Our target is a bacterial DUF2835 domain-containing protein, or possibly one domain of it. The site lies mainly on its beta strands, with a short helix and some loops alongside. The binder is a nanobody, whose recognition loops are CDR1, CDR2 and CDR3.

The target sequence: MELYFKLTLSYQDFLPYYQGLADKVEVRESQGRILWINGRHFRRFLTENGIHGQFKLVLDDKGQFVSLERL

The starting nanobody: QVQLQESGGGLVQAGDSLRLSCAASGRISSNYAMGWFRQAPGKEREFVAASAKSSYYRDSVKGRFTISRNNAKNTVYLQMNSLKPEDTAVYYCVAADNPDVLLIRRESGYAYWGQGTQVTVSS

Numbering runs sequentially along each chain, not by an antibody scheme. Every structure and binding effect here is a computer prediction, and nothing has been measured.

At the start, CDR3 runs beside a target strand, with the backbones of D100, L102 and I104 hydrogen-bonded to those of the target's N38, W36 and I34. CDR1 and CDR2 meet the target's D23, E26 and W36. This is our first working design, and each new design is built on the working design of the moment and compared with it.

## Design 1

We begin with N31->R in CDR1 and L103->A in CDR3, and predicted binding is much weaker. Before, N31 hydrogen-bonds to the target's D23, and L103 rests against its M1 and L35. The variant cannot be placed reliably, so we have no new contacts to read. Removing hydrophobic bulk is a plausible cost, but either substitution could be responsible.

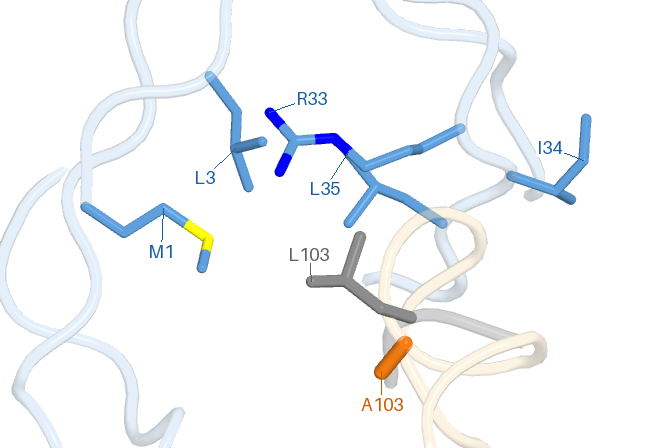
L103->A near the target's M1, R33 and L35, with the variant laid onto the earlier pose, the old side chain gray, the new one orange and target residues blue. Each close-up shows one of several predicted models, with close polar atoms joined by dashes; the discussion ignores those that don't recur across predictions.

## Design 2

With Y32->H in CDR1 and V101->Y in CDR3, predicted affinity decreases. Position 32 only grazes the target's W36 either way. V101 sits against the target's L59 and F65, and tyrosine adds I37, L57 and a hydrogen bond to H41. So extra contacts need not help. The ring may crowd this hydrophobic spot, though it is not tested alone.

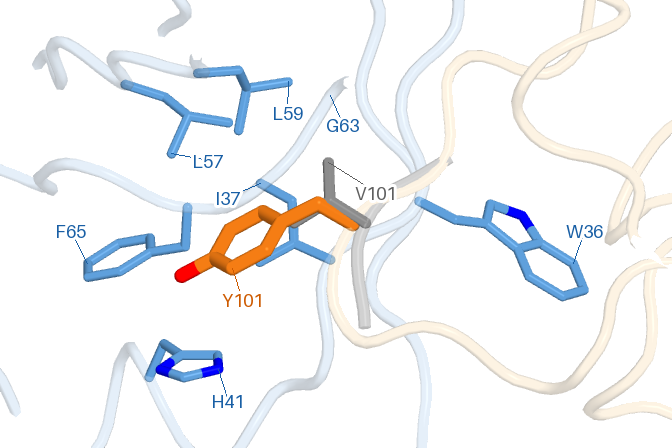
V101->Y among the target's I37, H41, L57, L59 and F65.

## Design 3

L103->I, alone, comes out ahead in the prediction. The side chain keeps the target's L35 and trades M1 for R33. Isoleucine branches close to the backbone and favors an extended strand, which may suit this stretch of CDR3. We carry it forward.

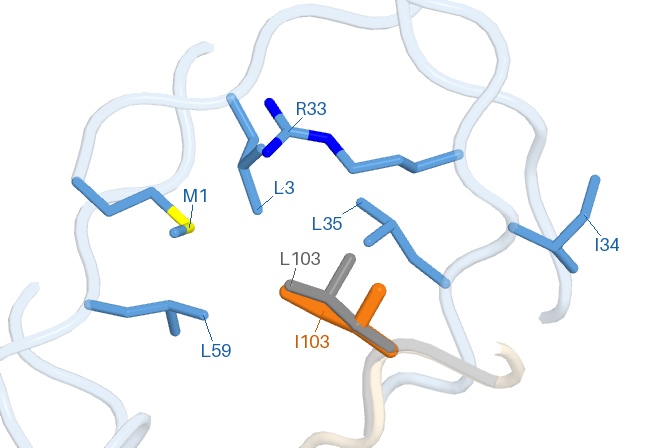
L103->I beside the target's M1, R33 and L35.

## Design 4

Next is N31->F, and predicted affinity decreases sharply. The hydrogen bond to the target's D23 disappears, and phenylalanine finds no lasting partner. Elsewhere, A33 leaves the target's W36 and K53 leaves E26, while Y32 moves against K24 and W36. With these neighbors, the ring seems to shift how the loops sit.

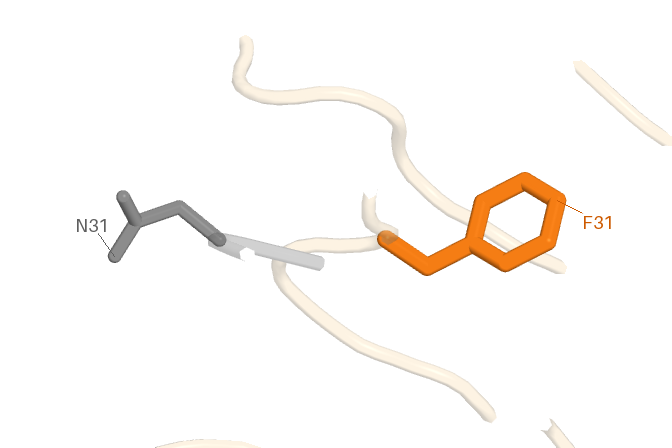
N31->F, with the old binder laid onto the new pose and no target residue near enough to draw.

## Design 5

For K53->Y in CDR2, predicted binding is weaker. Tyrosine still touches the target's E26 and W36 and hydrogen-bonds to the backbone of K24, but the backbone bond to E26 is gone. That loss, or removing a positive charge near the glutamate, may be the cost here.

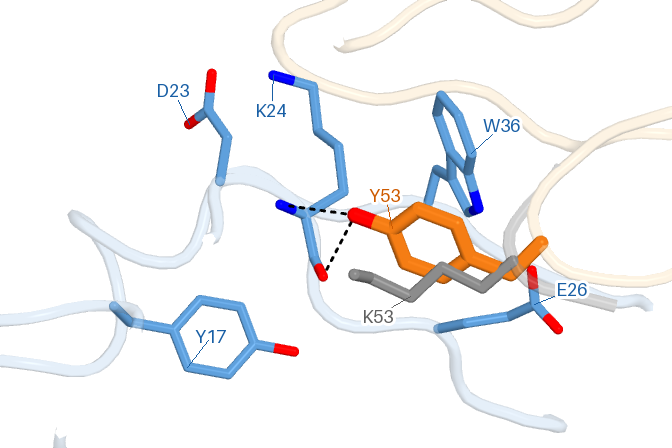
K53->Y near the target's K24, E26 and W36.

## Design 6

Combine S54->N in CDR2 with R105->S in CDR3, and predicted affinity increases. Asparagine keeps a hydrogen bond to the target's E26, though the backbone bond from this position is lost. R105 had no stable partner, whereas serine brushes the target's R33, and the binder's R106 now meets M1. Less positive charge near R33 may help, but we cannot divide the credit. Both substitutions join the working design.

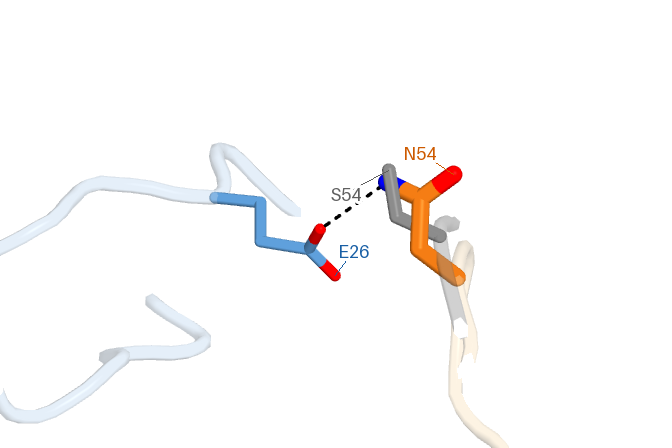
S54->N beside the target's E26.

## Design 7

Y32->N, K53->Y, P99->S and I104->D together come out far behind in the prediction. The binder's A33 and A52 both lose the target's W36, as does position 99, and positions 53 and 54 let go of E26. Y53 lies against the target's L21 and A22 instead. D104 keeps its backbone bond but puts a charge beside the target's hydrophobic I34. The damage appears widely spread.

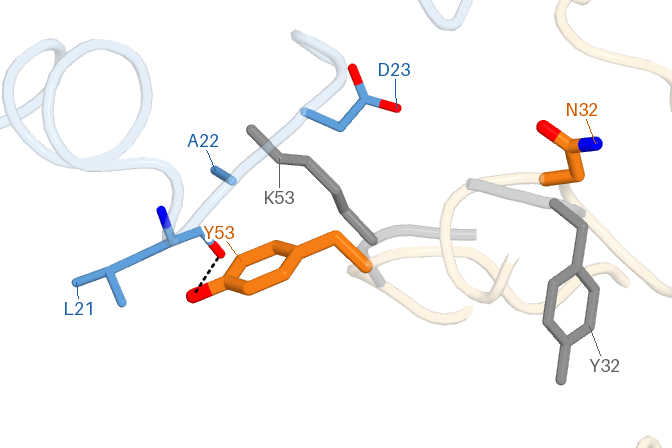
K53->Y and Y32->N with the target's L21, A22 and D23, the old binder laid onto the new pose.

## Design 8

Now take N31->R, A33->P, L102->I and I104->A: predicted binding is weaker. Arginine hydrogen-bonds to the backbone of the target's G20 and L21. The other substituted positions keep their partners, but K53 loses the target's E26 and P99 loses W36. Since R31 allows a defined pose here, suspicion in design 1 leans toward the alanine at 103.

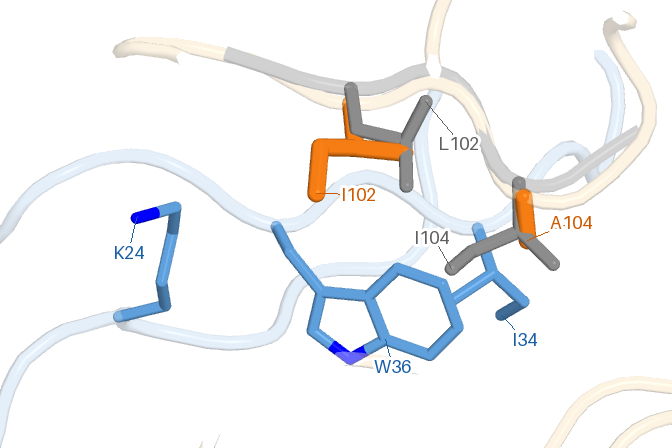
L102->I and I104->A near the target's K24, I34 and W36.

## Design 9

Predicted affinity decreases steeply with N31->T, Y32->R, D100->N and L102->Y. N100 still hydrogen-bonds to the target's R40 and H41, but a neutral amide cannot keep aspartate's salt bridge to R40. Position 31 also loses the target's D23, while Y102 stays against W36. The missing charge is a reasonable suspect, though not an isolated one.

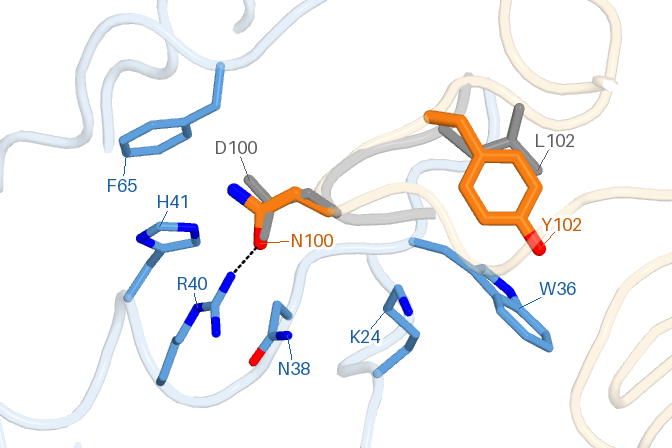
D100->N and L102->Y with the target's W36, N38, R40 and H41.

## Design 10

N98->Y, L102->P, I104->W and R106->Y, all in CDR3, leave predicted binding much weaker. No dependable pose emerges. Chemistry offers a hint: proline has no backbone NH, so at 102 it would probably disrupt pairing with the target's W36. N98's hydrogen bond to the target's K24 is also at risk.

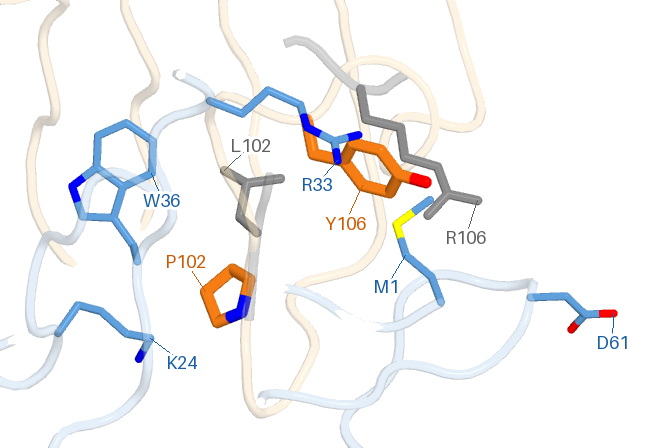
L102->P and R106->Y with the target's M1, K24, R33 and W36.

## Design 11

The set A52->D, N54->L, L102->Y and I103->A falls far behind in the prediction. Again the pose is uncertain. In the working design, I103 nestles among the target's L3, R33, L35 and L59, which alanine could hardly fill. Aspartate would also bring charge against the target's W36, and leucine's side chain cannot hydrogen-bond to E26.

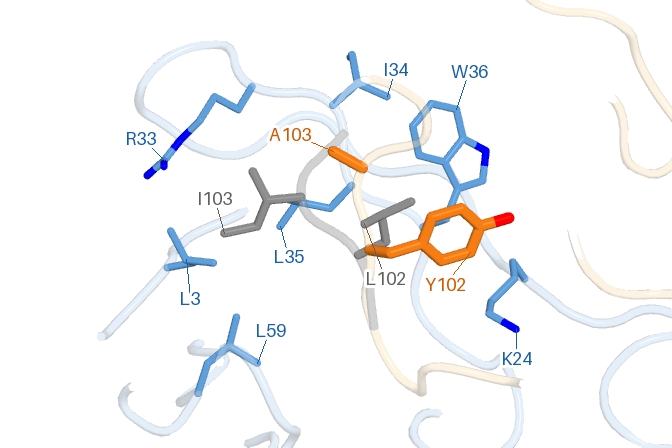
I103->A and L102->Y near the target's L3, L35, W36 and L59.

## Design 12

With N31->F, A33->P, A52->L and Y56->H, predicted binding is stronger. F31 lies against the target's D23, P33 stays on W36, and the larger L52 spans K24 and W36. H56 preserves the hydrogen bond to the target's E26, although K53 loses that partner. The binder's A50 and I104 also reach W36, so a better fit around this tryptophan may explain the gain.

Notice that N31->F was very costly alone, so its effect may depend on its neighbors. We carry all four forward, without crediting any one.

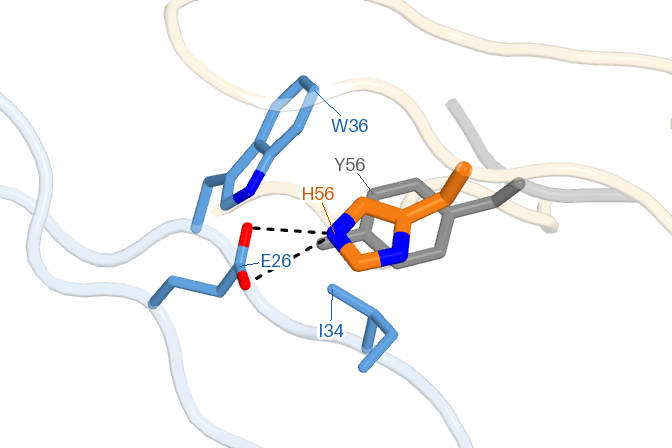
Y56->H beside the target's E26, I34 and W36.

## Design 13

K53->Y, D97->G, L102->V and R106->D leave predicted affinity about level. Valine loses side-chain contact with the target's W36, and N54 loses E26. Meanwhile Y53, replacing a now disengaged lysine, hydrogen-bonds to the target's K24 backbone, and D106 grazes R33. Position 97 stays clear of the target. Gains and losses may cancel, and the working design stands.

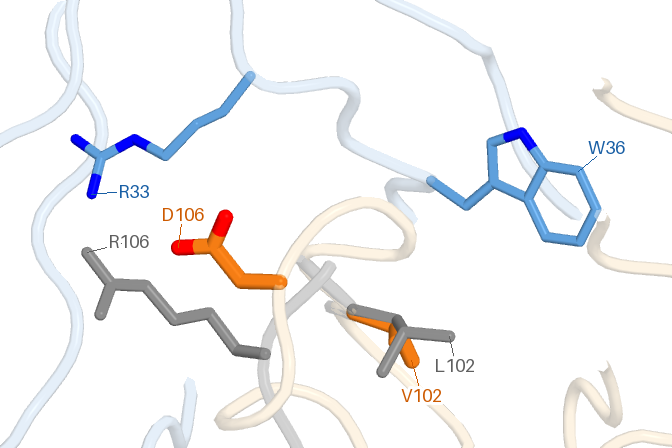
L102->V and R106->D with the target's R33 and W36.

## Design 14

L102->V by itself comes out behind in the prediction. The backbone bond to the target's W36 survives, but the side chain no longer rests on it. Valine is probably too short, which suggests that something in design 13 compensated.

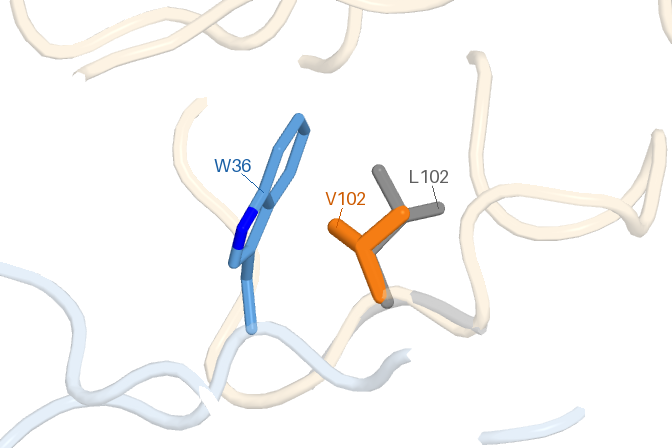
L102->V beside the target's W36.

## Design 15

After I104->A, predicted binding is essentially unchanged. Alanine keeps the backbone bond to the target's I34 and still touches I34 and W36. Here the backbone seems to matter more than side-chain size. The working design retains isoleucine.

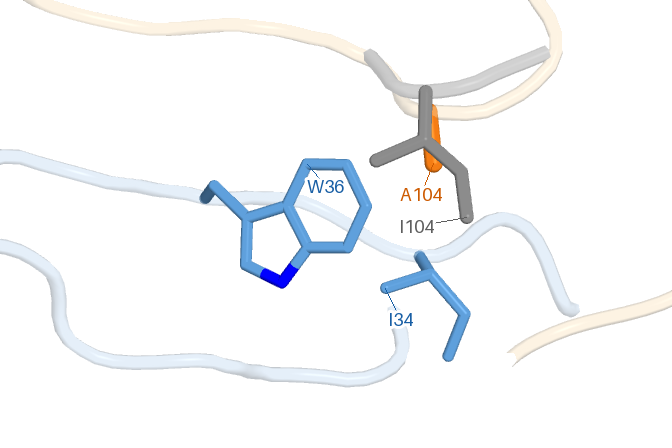
I104->A against the target's I34 and W36.

## Design 16

F31->I, L52->V, L102->I and S105->L bring a large decrease in predicted affinity. Position 31 loses the target's D23, the shorter V52 no longer reaches K24, and N54's hydrogen bond to E26 goes. I102 stays on the target's W36 and L105 skims I34, while I103 loses L3. Several small losses may add up.

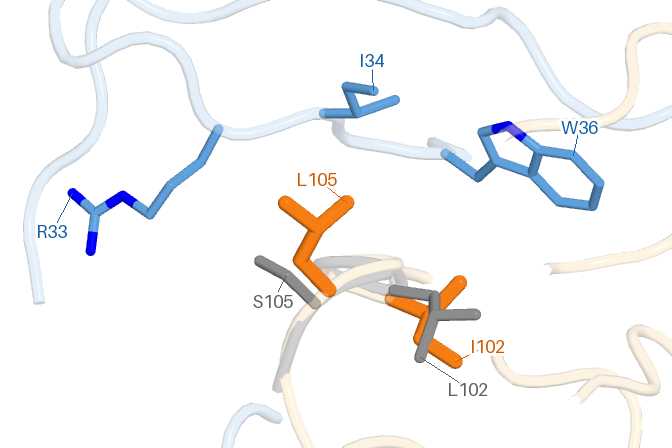
L102->I and S105->L near the target's R33, I34 and W36.

## Design 17

Pairing I104->A with E107->P makes no real difference in the prediction. A104 again holds the target's I34 and W36, and neither residue at 107 engages the target steadily. Neither substitution is kept.

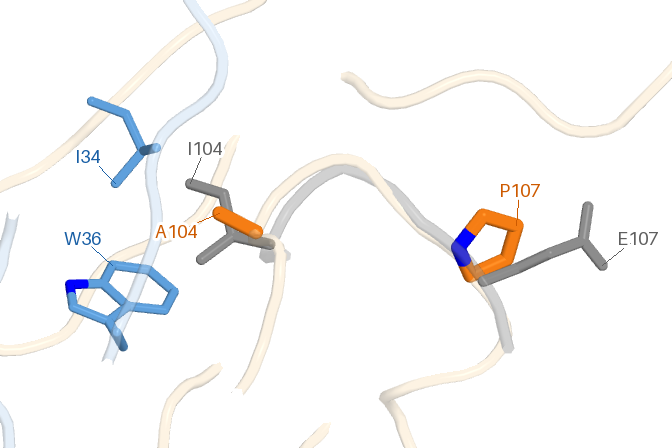
I104->A and E107->P with the target's I34 and W36.

## Design 18

With K53->A, N54->L, H56->Y and P99->W, predicted binding is far weaker. A53 and L54 only brush the target's E26, so the hydrogen bond from 54 is gone, though Y56 keeps its own. Tryptophan at 99 touches the target's K24 and W36, but both 98 and 99 lose their hydrogen bonds to K24. Bulk seems a poor exchange for these polar contacts.

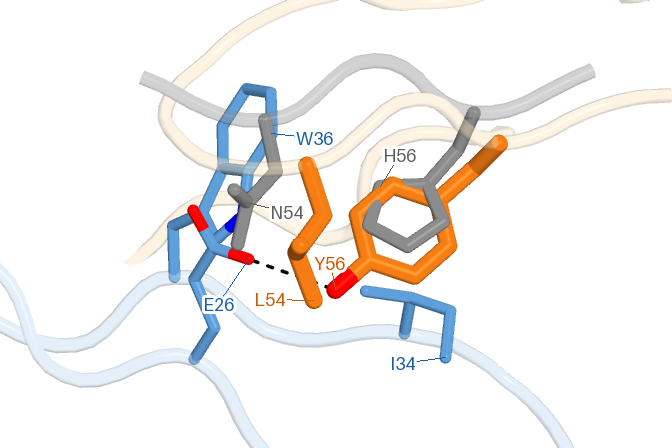
H56->Y and N54->L near the target's E26, I34 and W36.

## What the target wants

The best overall is design 12, carrying N31->F, A33->P, A52->L, S54->N, Y56->H, L103->I and R105->S. It comes out far ahead of the start in the prediction, with a confidently modelled interface.

Its sequence: QVQLQESGGGLVQAGDSLRLSCAASGRISSFYPMGWFRQAPGKEREFVAASLKNSHYRDSVKGRFTISRNNAKNTVYLQMNSLKPEDTAVYYCVAADNPDVLIISRESGYAYWGQGTQVTVSS

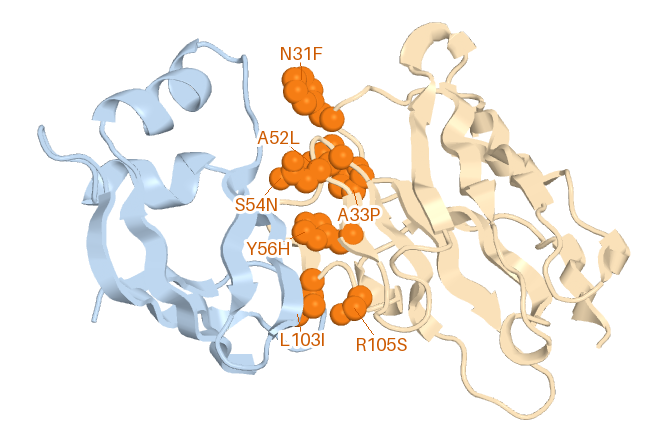
The final complex, with the target pale blue, the binder pale orange and side chains that differ from the start as orange spheres.

The predictions favor a CDR3 that pairs like a strand with the target's I34, W36 and N38. Along it, they favor aspartate at 100 facing the target's R40, a compact hydrophobic residue at 101, leucine at 102 to reach W36, and isoleucine at 103 against L3 and L35. Position 104 tolerates alanine.

They also favor nonpolar residues at 33, 50 and 52 around the target's W36, hydrogen-bonding side chains at 54 and 56 for its E26, and N98 and P99 holding its K24. Phenylalanine at 31 is supported only with its accompanying substitutions.

Avoid shortening 102 to valine, which is the clearest single warning. With less certainty, since these came in combinations, the predictions also disfavor alanine at 103, proline at 102, a neutral residue at 100, leucine at 54 and bulky rings at 99 or 101.